Client: What surface of the target does this nanobody cover?

Consultant: A helical face and neighbouring loops on PTS sugar transporter subunit IIA from Lachnospiraceae. Every structure and binding effect here is computed, not measured.

Client: Here is the target: MLKDILAGRIQIADKAENWKKAIAMVIEPMQKDGVVEGRYLQAIYENVAVNGDYFIIMPEFAMPHTRPEYGALKNGLSLLKLREPVTFSSGQKVSYLIGIAATDSDAHVDTLAELVDVLMDEEVLEKLKNADSVEELQEVFA

And the starting nanobody: QVQLVESGGGLVQAGGSLRLSCAASGSILSDYITGWYRQAPGKQRELVAAIFPSGRTRYADSVKGRFTLSRDNAKNTVYLQMNSLKPEDTAVYYCNVMSPDDYWGQGTQVTVSS

Predicted complex (target, then binder):
């Protein structure tokens, strides 16, 4: 269940100063909880520098992640909703960031499968747009 | 290191059909989600279809009933059959394998003339 992997790491902010800050904001709760090491964030930045915005898989969503050996200690998710979208280096606008940590390929596949199923559902997307509290966001991923 | 190569794009009149292929250089497609994305000029890239390791498929509402995914594991290839094409389907189409490394192809152009 996505709710269990999120483990309450859900934030709403009005805006982020820039896309690097937005990624830092969504990864920080996982670092605080021991899901990822401090170097995980830097590894994500390095991957963006090489591969661009590889994790923007649908309009308004970014799913920052990198390989487990760069500091994923546990499976985890973190959600950040921005009321004002942030623009990534590709020009793509993002209102939702979902940080992903997975300790192996099977966990990565299982997490992404659940996310794709949820986020391709129009009813779920409407609930995300309308959610004004952390509790409402948490209920979307119940 | 896996490489993905898209093919099958081209120019087609509205109402026509095209079949896109995404060939992987290794036996990876049965283990991960393969997504087909498209990006029109001035637009953001969007996921239009996904095929899961189980063989289950999901489609964006804009292409449901017109596009069909299939996978041939023996050929390490995923196919996107596109029927009843419309001018708004005009885009560069990319395939992606959603592994921890997130492999992407270089894309194939589809142009639908009215």
């Amino acid at each position: 269940m996505l709710k269990d992997i999120l483990a309450g790491r859900i934030q709403i902010a009005d805006k982020a100063e820039n896309w690097k800050k937005a990624i830092a904001m969504v990864i920080e709760p996982m670092q605080k909880d021991g899901v990822v090491e401090g170097r995980y964030l830097q590894a994500i930045y390095e991957n963006v520098a090489v591969n661009g915005d590889y994790f923007i898989i649908m309009p308004e969503f970014a799913m920052p992640h990198t390989r487990p050996e760069y500091g994923a200690l546990k499976n985890g998710l973190s959600l950040l909703k921005l009321r004002e979208p942030v623009t990534f280096s590709s020009g793509q606008k993002v209102s939702y960031l979902i940080g992903i940590a997975a300790t192996d390929s099977d966990a990565h596949v299982d997490t992404l499968a659940e996310l794709v199923d949820v986020l391709m559902d129009e009813e779920v997307l409407e609930k995300l747009k309308n959610a004004d509290s952390v509790e409402e966001l948490q209920e979307v991923f119940a | 290191q896996v490489q993905l190569v898209e093919s099958g794009g081209g120019l087609v009149q509205a109402g026509g059909s095209l079949r896109l292929s995404c060939a992987a250089s290794g036996s990876i497609l049965s283990d991960y989600i393969t997504g087909w994305y498209r990006q029109a000029p001035g637009k953001q890239r969007e996921l239009v279809a996904a095929i899961f390791p189980s063989g289950r498929t999901r489609y964006a509402d804009s292409v449901k009933g017109r596009f069909t995914l299939s996978r041939d594991n023996a050929k390490n290839t995923v196919y996107l059959q596109m029927n009843s094409l419309k001018p708004e389907d005009t885009a560069v189409y990319y395939c992606n394998v959603m592994s921890p490394d997130d492999y992407w192809g270089q894309g194939t152009q589809v142009t639908v003339s009215s």

Consultant: Numbering runs sequentially along each chain, without an antibody scheme. The best design so far is the parent of each mutant.

Client: How does binding shift, if at all, with D31L/M98F?

Consultant: Sharply downward, by prediction. In the parent, CDR1's D31 grazes target V109 and CDR3's M98 rests against target V116. A rigid ring may fit worse than flexible methionine, but the mutant has no reliable pose to check.

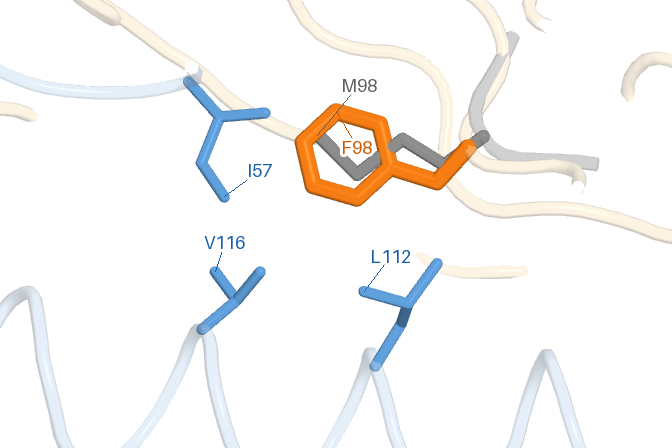
M98F overlaid on the parent's pose near target I57, L112 and V116, with the old side chain gray, the new orange and target residues blue. Only one of the repeated predictions is pictured each time, with dashes for its possible hydrogen bonds; the description keeps to bonds found in a majority of the models.

Client: Does R58N/Y59W make the binder less sticky?

Consultant: Yes, much less in the model. CDR2's R58 forms a salt bridge and a backbone hydrogen bond with target D117 and lies against target M120, which its neighbour Y59 only brushes. The mutant's placement is uncertain, but short, neutral asparagine cannot keep that salt bridge.

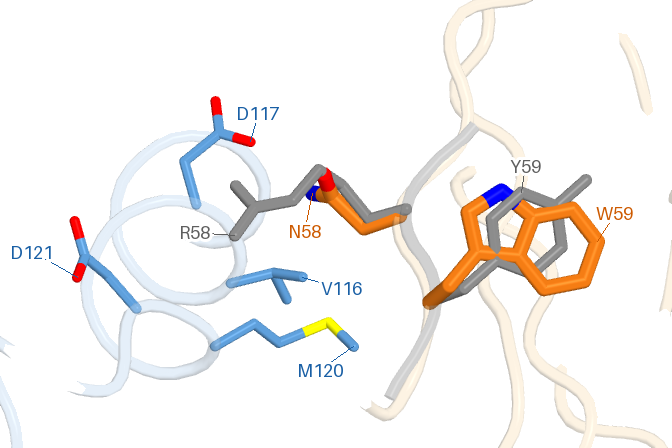
R58N/Y59W overlaid on the parent's pose near target D117 and M120.

Client: Does D31T/R58G improve binding, or is it a liability?

Consultant: It's a predicted liability, again without a dependable pose. Binder D31 has little contact to lose, while glycine removes the whole side chain at 58. Both mutants lacking that positive charge decline, suggesting target D117 needs its partner.

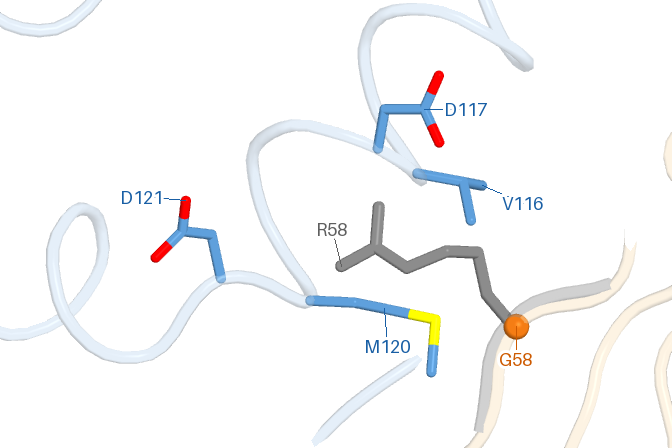
R58G overlaid on the parent's pose near target D117 and M120.

Client: If the parent acquires I33F/S99D, which way does binding move?

Consultant: Downward, most likely. CDR1's I33 sits against target L112 and A113, and CDR3's S99 hydrogen-bonds through its backbone to target H108. Extra bulk or a poorly solvated charge could hurt, though the model cannot place this mutant confidently.

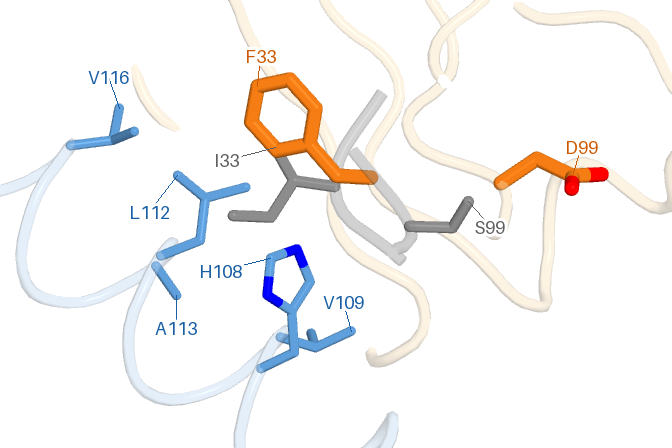
I33F/S99D near target H108, L112 and A113.

Client: Can I order F52K/D101L without worrying about losing binding?

Consultant: No, binding likely drops. CDR2's F52 covers target A113, V116 and D117, while CDR3's D101 pairs with target R67. No trustworthy pose emerges, but giving up both an aromatic surface and a salt bridge could explain it.

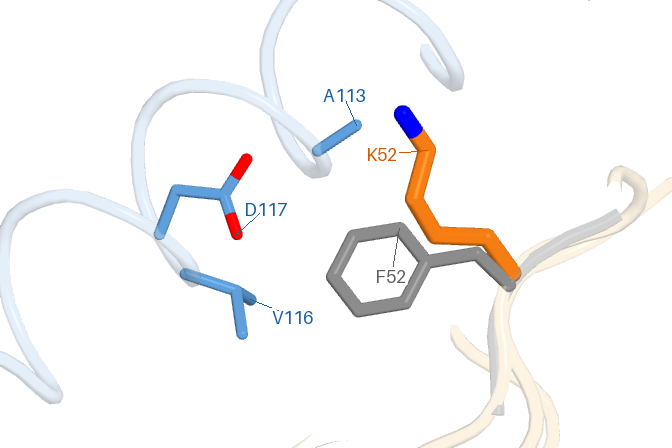
F52K overlaid on the parent's pose near target A113, V116 and D117.

Client: Does F52W/P53S improve or worsen binding?

Consultant: It worsens predicted binding considerably, leaving the pose unresolved. Tryptophan may be too large for F52's place on the target helix. Binder P53 hardly reaches target V109, but replacing it could also reshape CDR2.

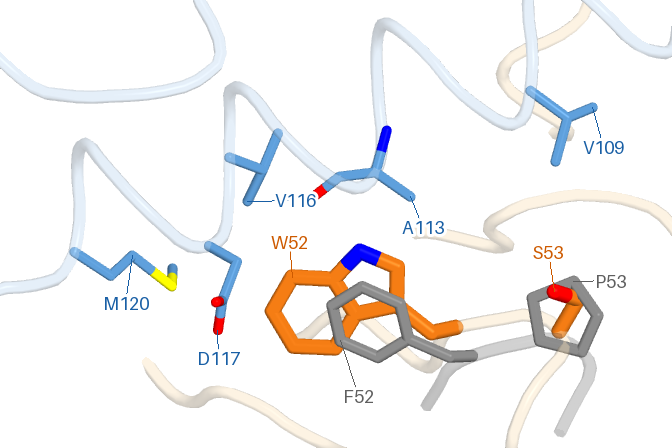
F52W/P53S near target V109, A113, V116 and D117.

Client: What shift comes with S99V/P100T?

Consultant: A downward one, as computed. The parent's S99 and P100 both meet target H108. Two beta-branched residues might bend CDR3 differently, but without a credible pose that remains a guess.

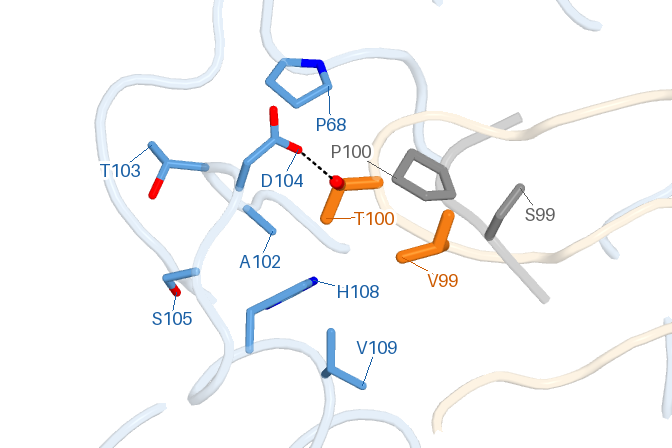
S99V/P100T near target S105, H108 and V109.

Client: Is R58K/D102S less sticky?

Consultant: No, it's predicted to be stickier, and it becomes the parent. Binder K58 keeps the salt bridge to target D117 and the contact with M120, though not the backbone hydrogen bond. In CDR3, S102 gives up aspartate's hydrogen bond to target H65, instead touching target Y54 and bonding to its backbone.

Elsewhere, binder P100's backbone picks up H65 and binder W104 meets target I57, while binder R45 loses a hydrogen bond and F52 leaves D117. Keeping the charge at 58 probably helps, but neither mutation can claim the gain alone.

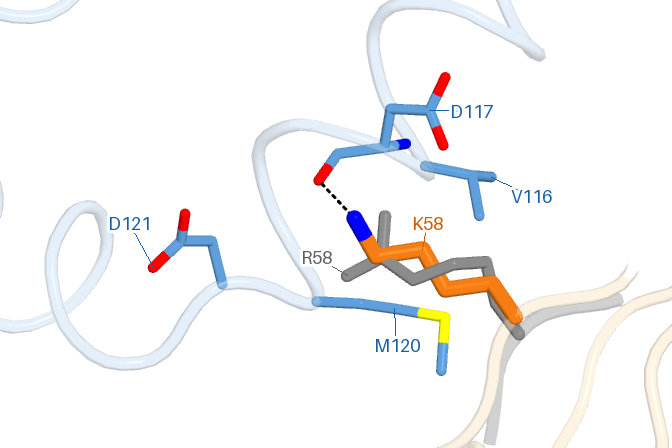
R58K near target D117 and M120.

Client: Is I33V/P53K an improvement or a liability?

Consultant: A predicted improvement, so both mutations carry forward. The smaller V33 keeps target A113 but releases L112. Binder P53, by now resting on target V109, becomes a lysine that only skims V109 and D110. Binder F52 regains D117, and Y32 loses its hydrogen bond to target S105. A positive charge near acidic D110 may help, but the contacts don't clearly explain the gain.

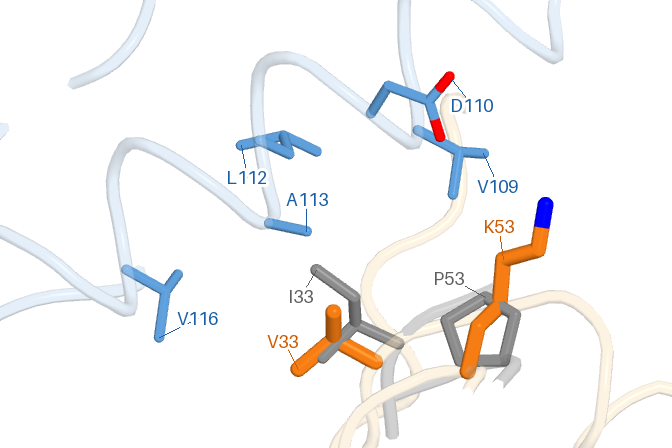
I33V/P53K near target V109, D110, L112 and A113.

Client: Suppose the parent takes on P100I/D101E. Where does binding go?

Consultant: Upward, most likely, making this the new parent. Binder I100 loses proline's backbone hydrogen bond to target H65 but lies against R67 as well as H108. E101 keeps the salt bridge to R67, while binder S102 stops leaning on target Y54. Broader nonpolar contact and a longer acidic arm plausibly suit this arginine.

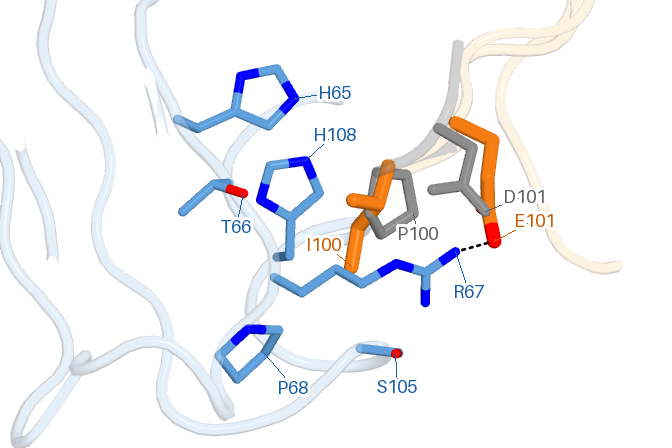
P100I/D101E near target H65, R67 and H108.

Client: Could I order V33P/F52Y without risking binding?

Consultant: No, expect a steep drop. Binder residue 33 moves from target A113 to I57 and L112. Residue 52 leaves A113 and D117 for target I57, M58, V116 and M120, hydrogen-bonding to I57's backbone. Such relocation suggests the binder sits differently, and the new contacts evidently don't compensate.

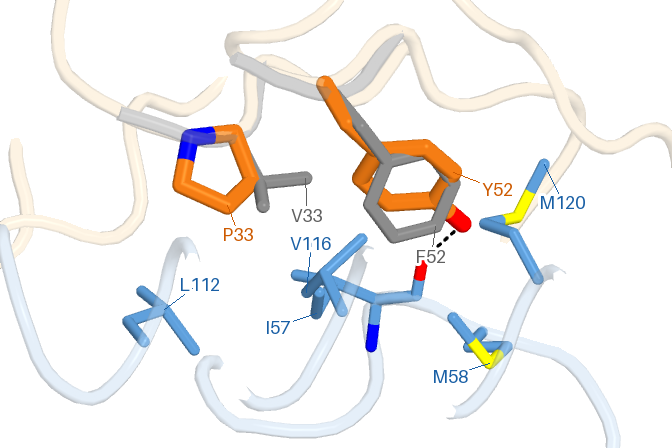
V33P/F52Y near target I57, M58, L112, V116 and M120, with the parent overlaid on the mutant's pose.

Client: Is binding better or worse with A50D/Y59F?

Consultant: Far worse by prediction, with no convincing pose. In the parent's CDR2, A50 lies at the edge of target V116 and M120, and Y59 just reaches M120. An aspartate beside those nonpolar residues would probably be costly to bury.

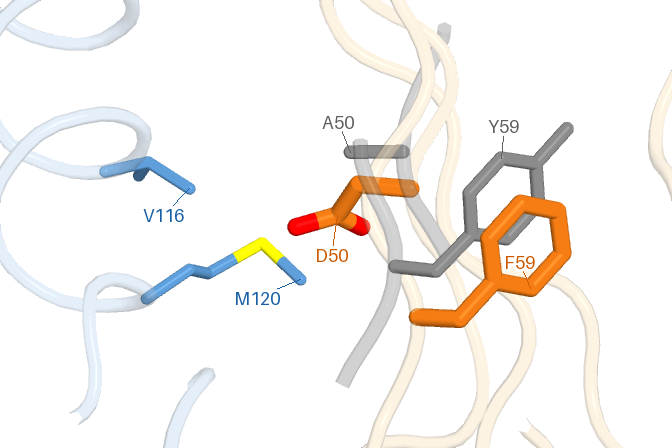
A50D/Y59F near target V116 and M120.

Client: Does Y59F/I100F shift binding?

Consultant: Not appreciably in the model, so the parent stays. Binder F59 still only brushes target M120. F100 keeps target R67 and H108, adds T66, P68 and S105, and bonds through its backbone to H65, yet the extra contact brings no net gain. Y59F appears tolerable here, which points toward A50D as the previous mutant's problem.

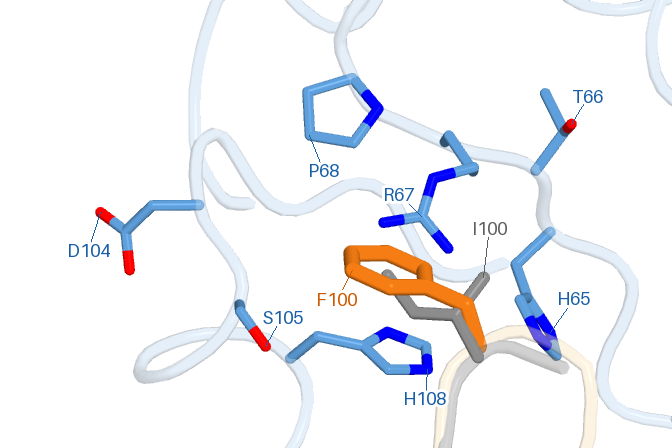
I100F near target H65, T66, R67, P68, S105 and H108.

Client: Does the binder lose stickiness with Y32I/F52K?

Consultant: Yes, a great deal, as modelled. CDR1's I32 touches target V109 as tyrosine does. K52 stays on target A113 and D117 and gains a salt bridge to D117, but binder R56 loses its own, and K58 loses a backbone hydrogen bond it has regained in the parent. Another positive charge may simply compete for one aspartate, and two aromatic rings are gone.

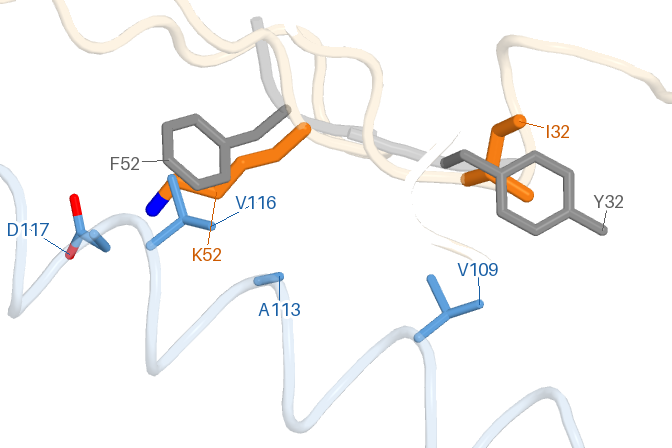
Y32I/F52K near target V109, A113 and D117.

Client: Is F52D/S99P a help or a liability?

Consultant: A severe predicted liability, with the pose in doubt. Aspartate replaces the ring lying on target A113 and D117, and could repel the latter. Binder S99 now only grazes target H108, but proline would constrain CDR3's backbone.

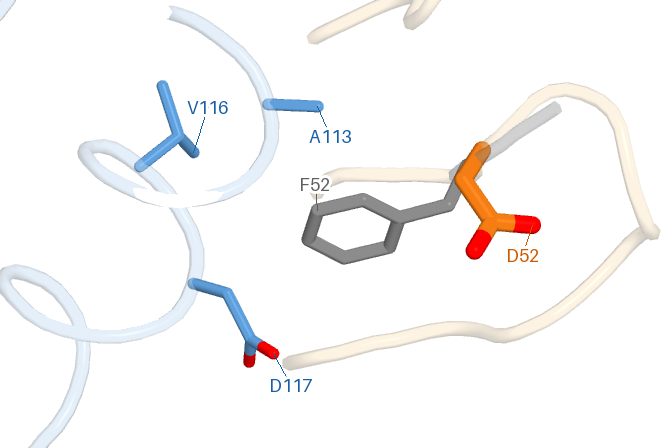
F52D overlaid on the parent's pose near target A113, V116 and D117.

Client: Which design comes out best overall?

Consultant: The one carrying I33V/P53K/R58K/P100I/D101E/D102S, predicted to bind far better than the start, with a confidently modelled interface.

Its sequence is: QVQLVESGGGLVQAGGSLRLSCAASGSILSDYVTGWYRQAPGKQRELVAAIFKSGRTKYADSVKGRFTLSRDNAKNTVYLQMNSLKPEDTAVYYCNVMSIESYWGQGTQVTVSS

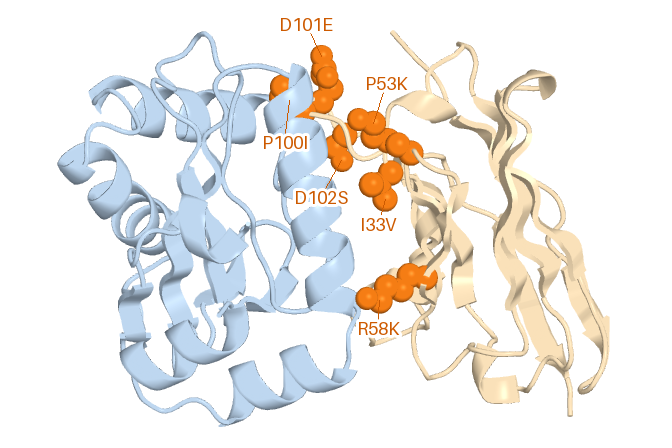
The final complex, with the target pale blue, the binder pale orange and side chains differing from the start as orange spheres.

Client: So what does this target want from a binder?

Consultant: The predictions favor nonpolar contact along its helix, bordered by complementary charges. Binder Y32, V33, F52 and M98 cover target V109, A113 and V116, while framework Y37 and L47 meet target I57, M58 and M120. Long, positive side chains at binder 56 and 58 pair with target D117, and K53 pairs with D110 in the final model. Target R67 and H108 suit a hydrophobic residue at binder 100, with an acid at 101 for R67.

They disfavor removing the charge at 58, putting an acid at 50, or replacing F52 or S99. Every mutation comes paired with another, so these single-position lessons are inferences. Extra contacts alone, as with F100, are no reason to expect tighter binding.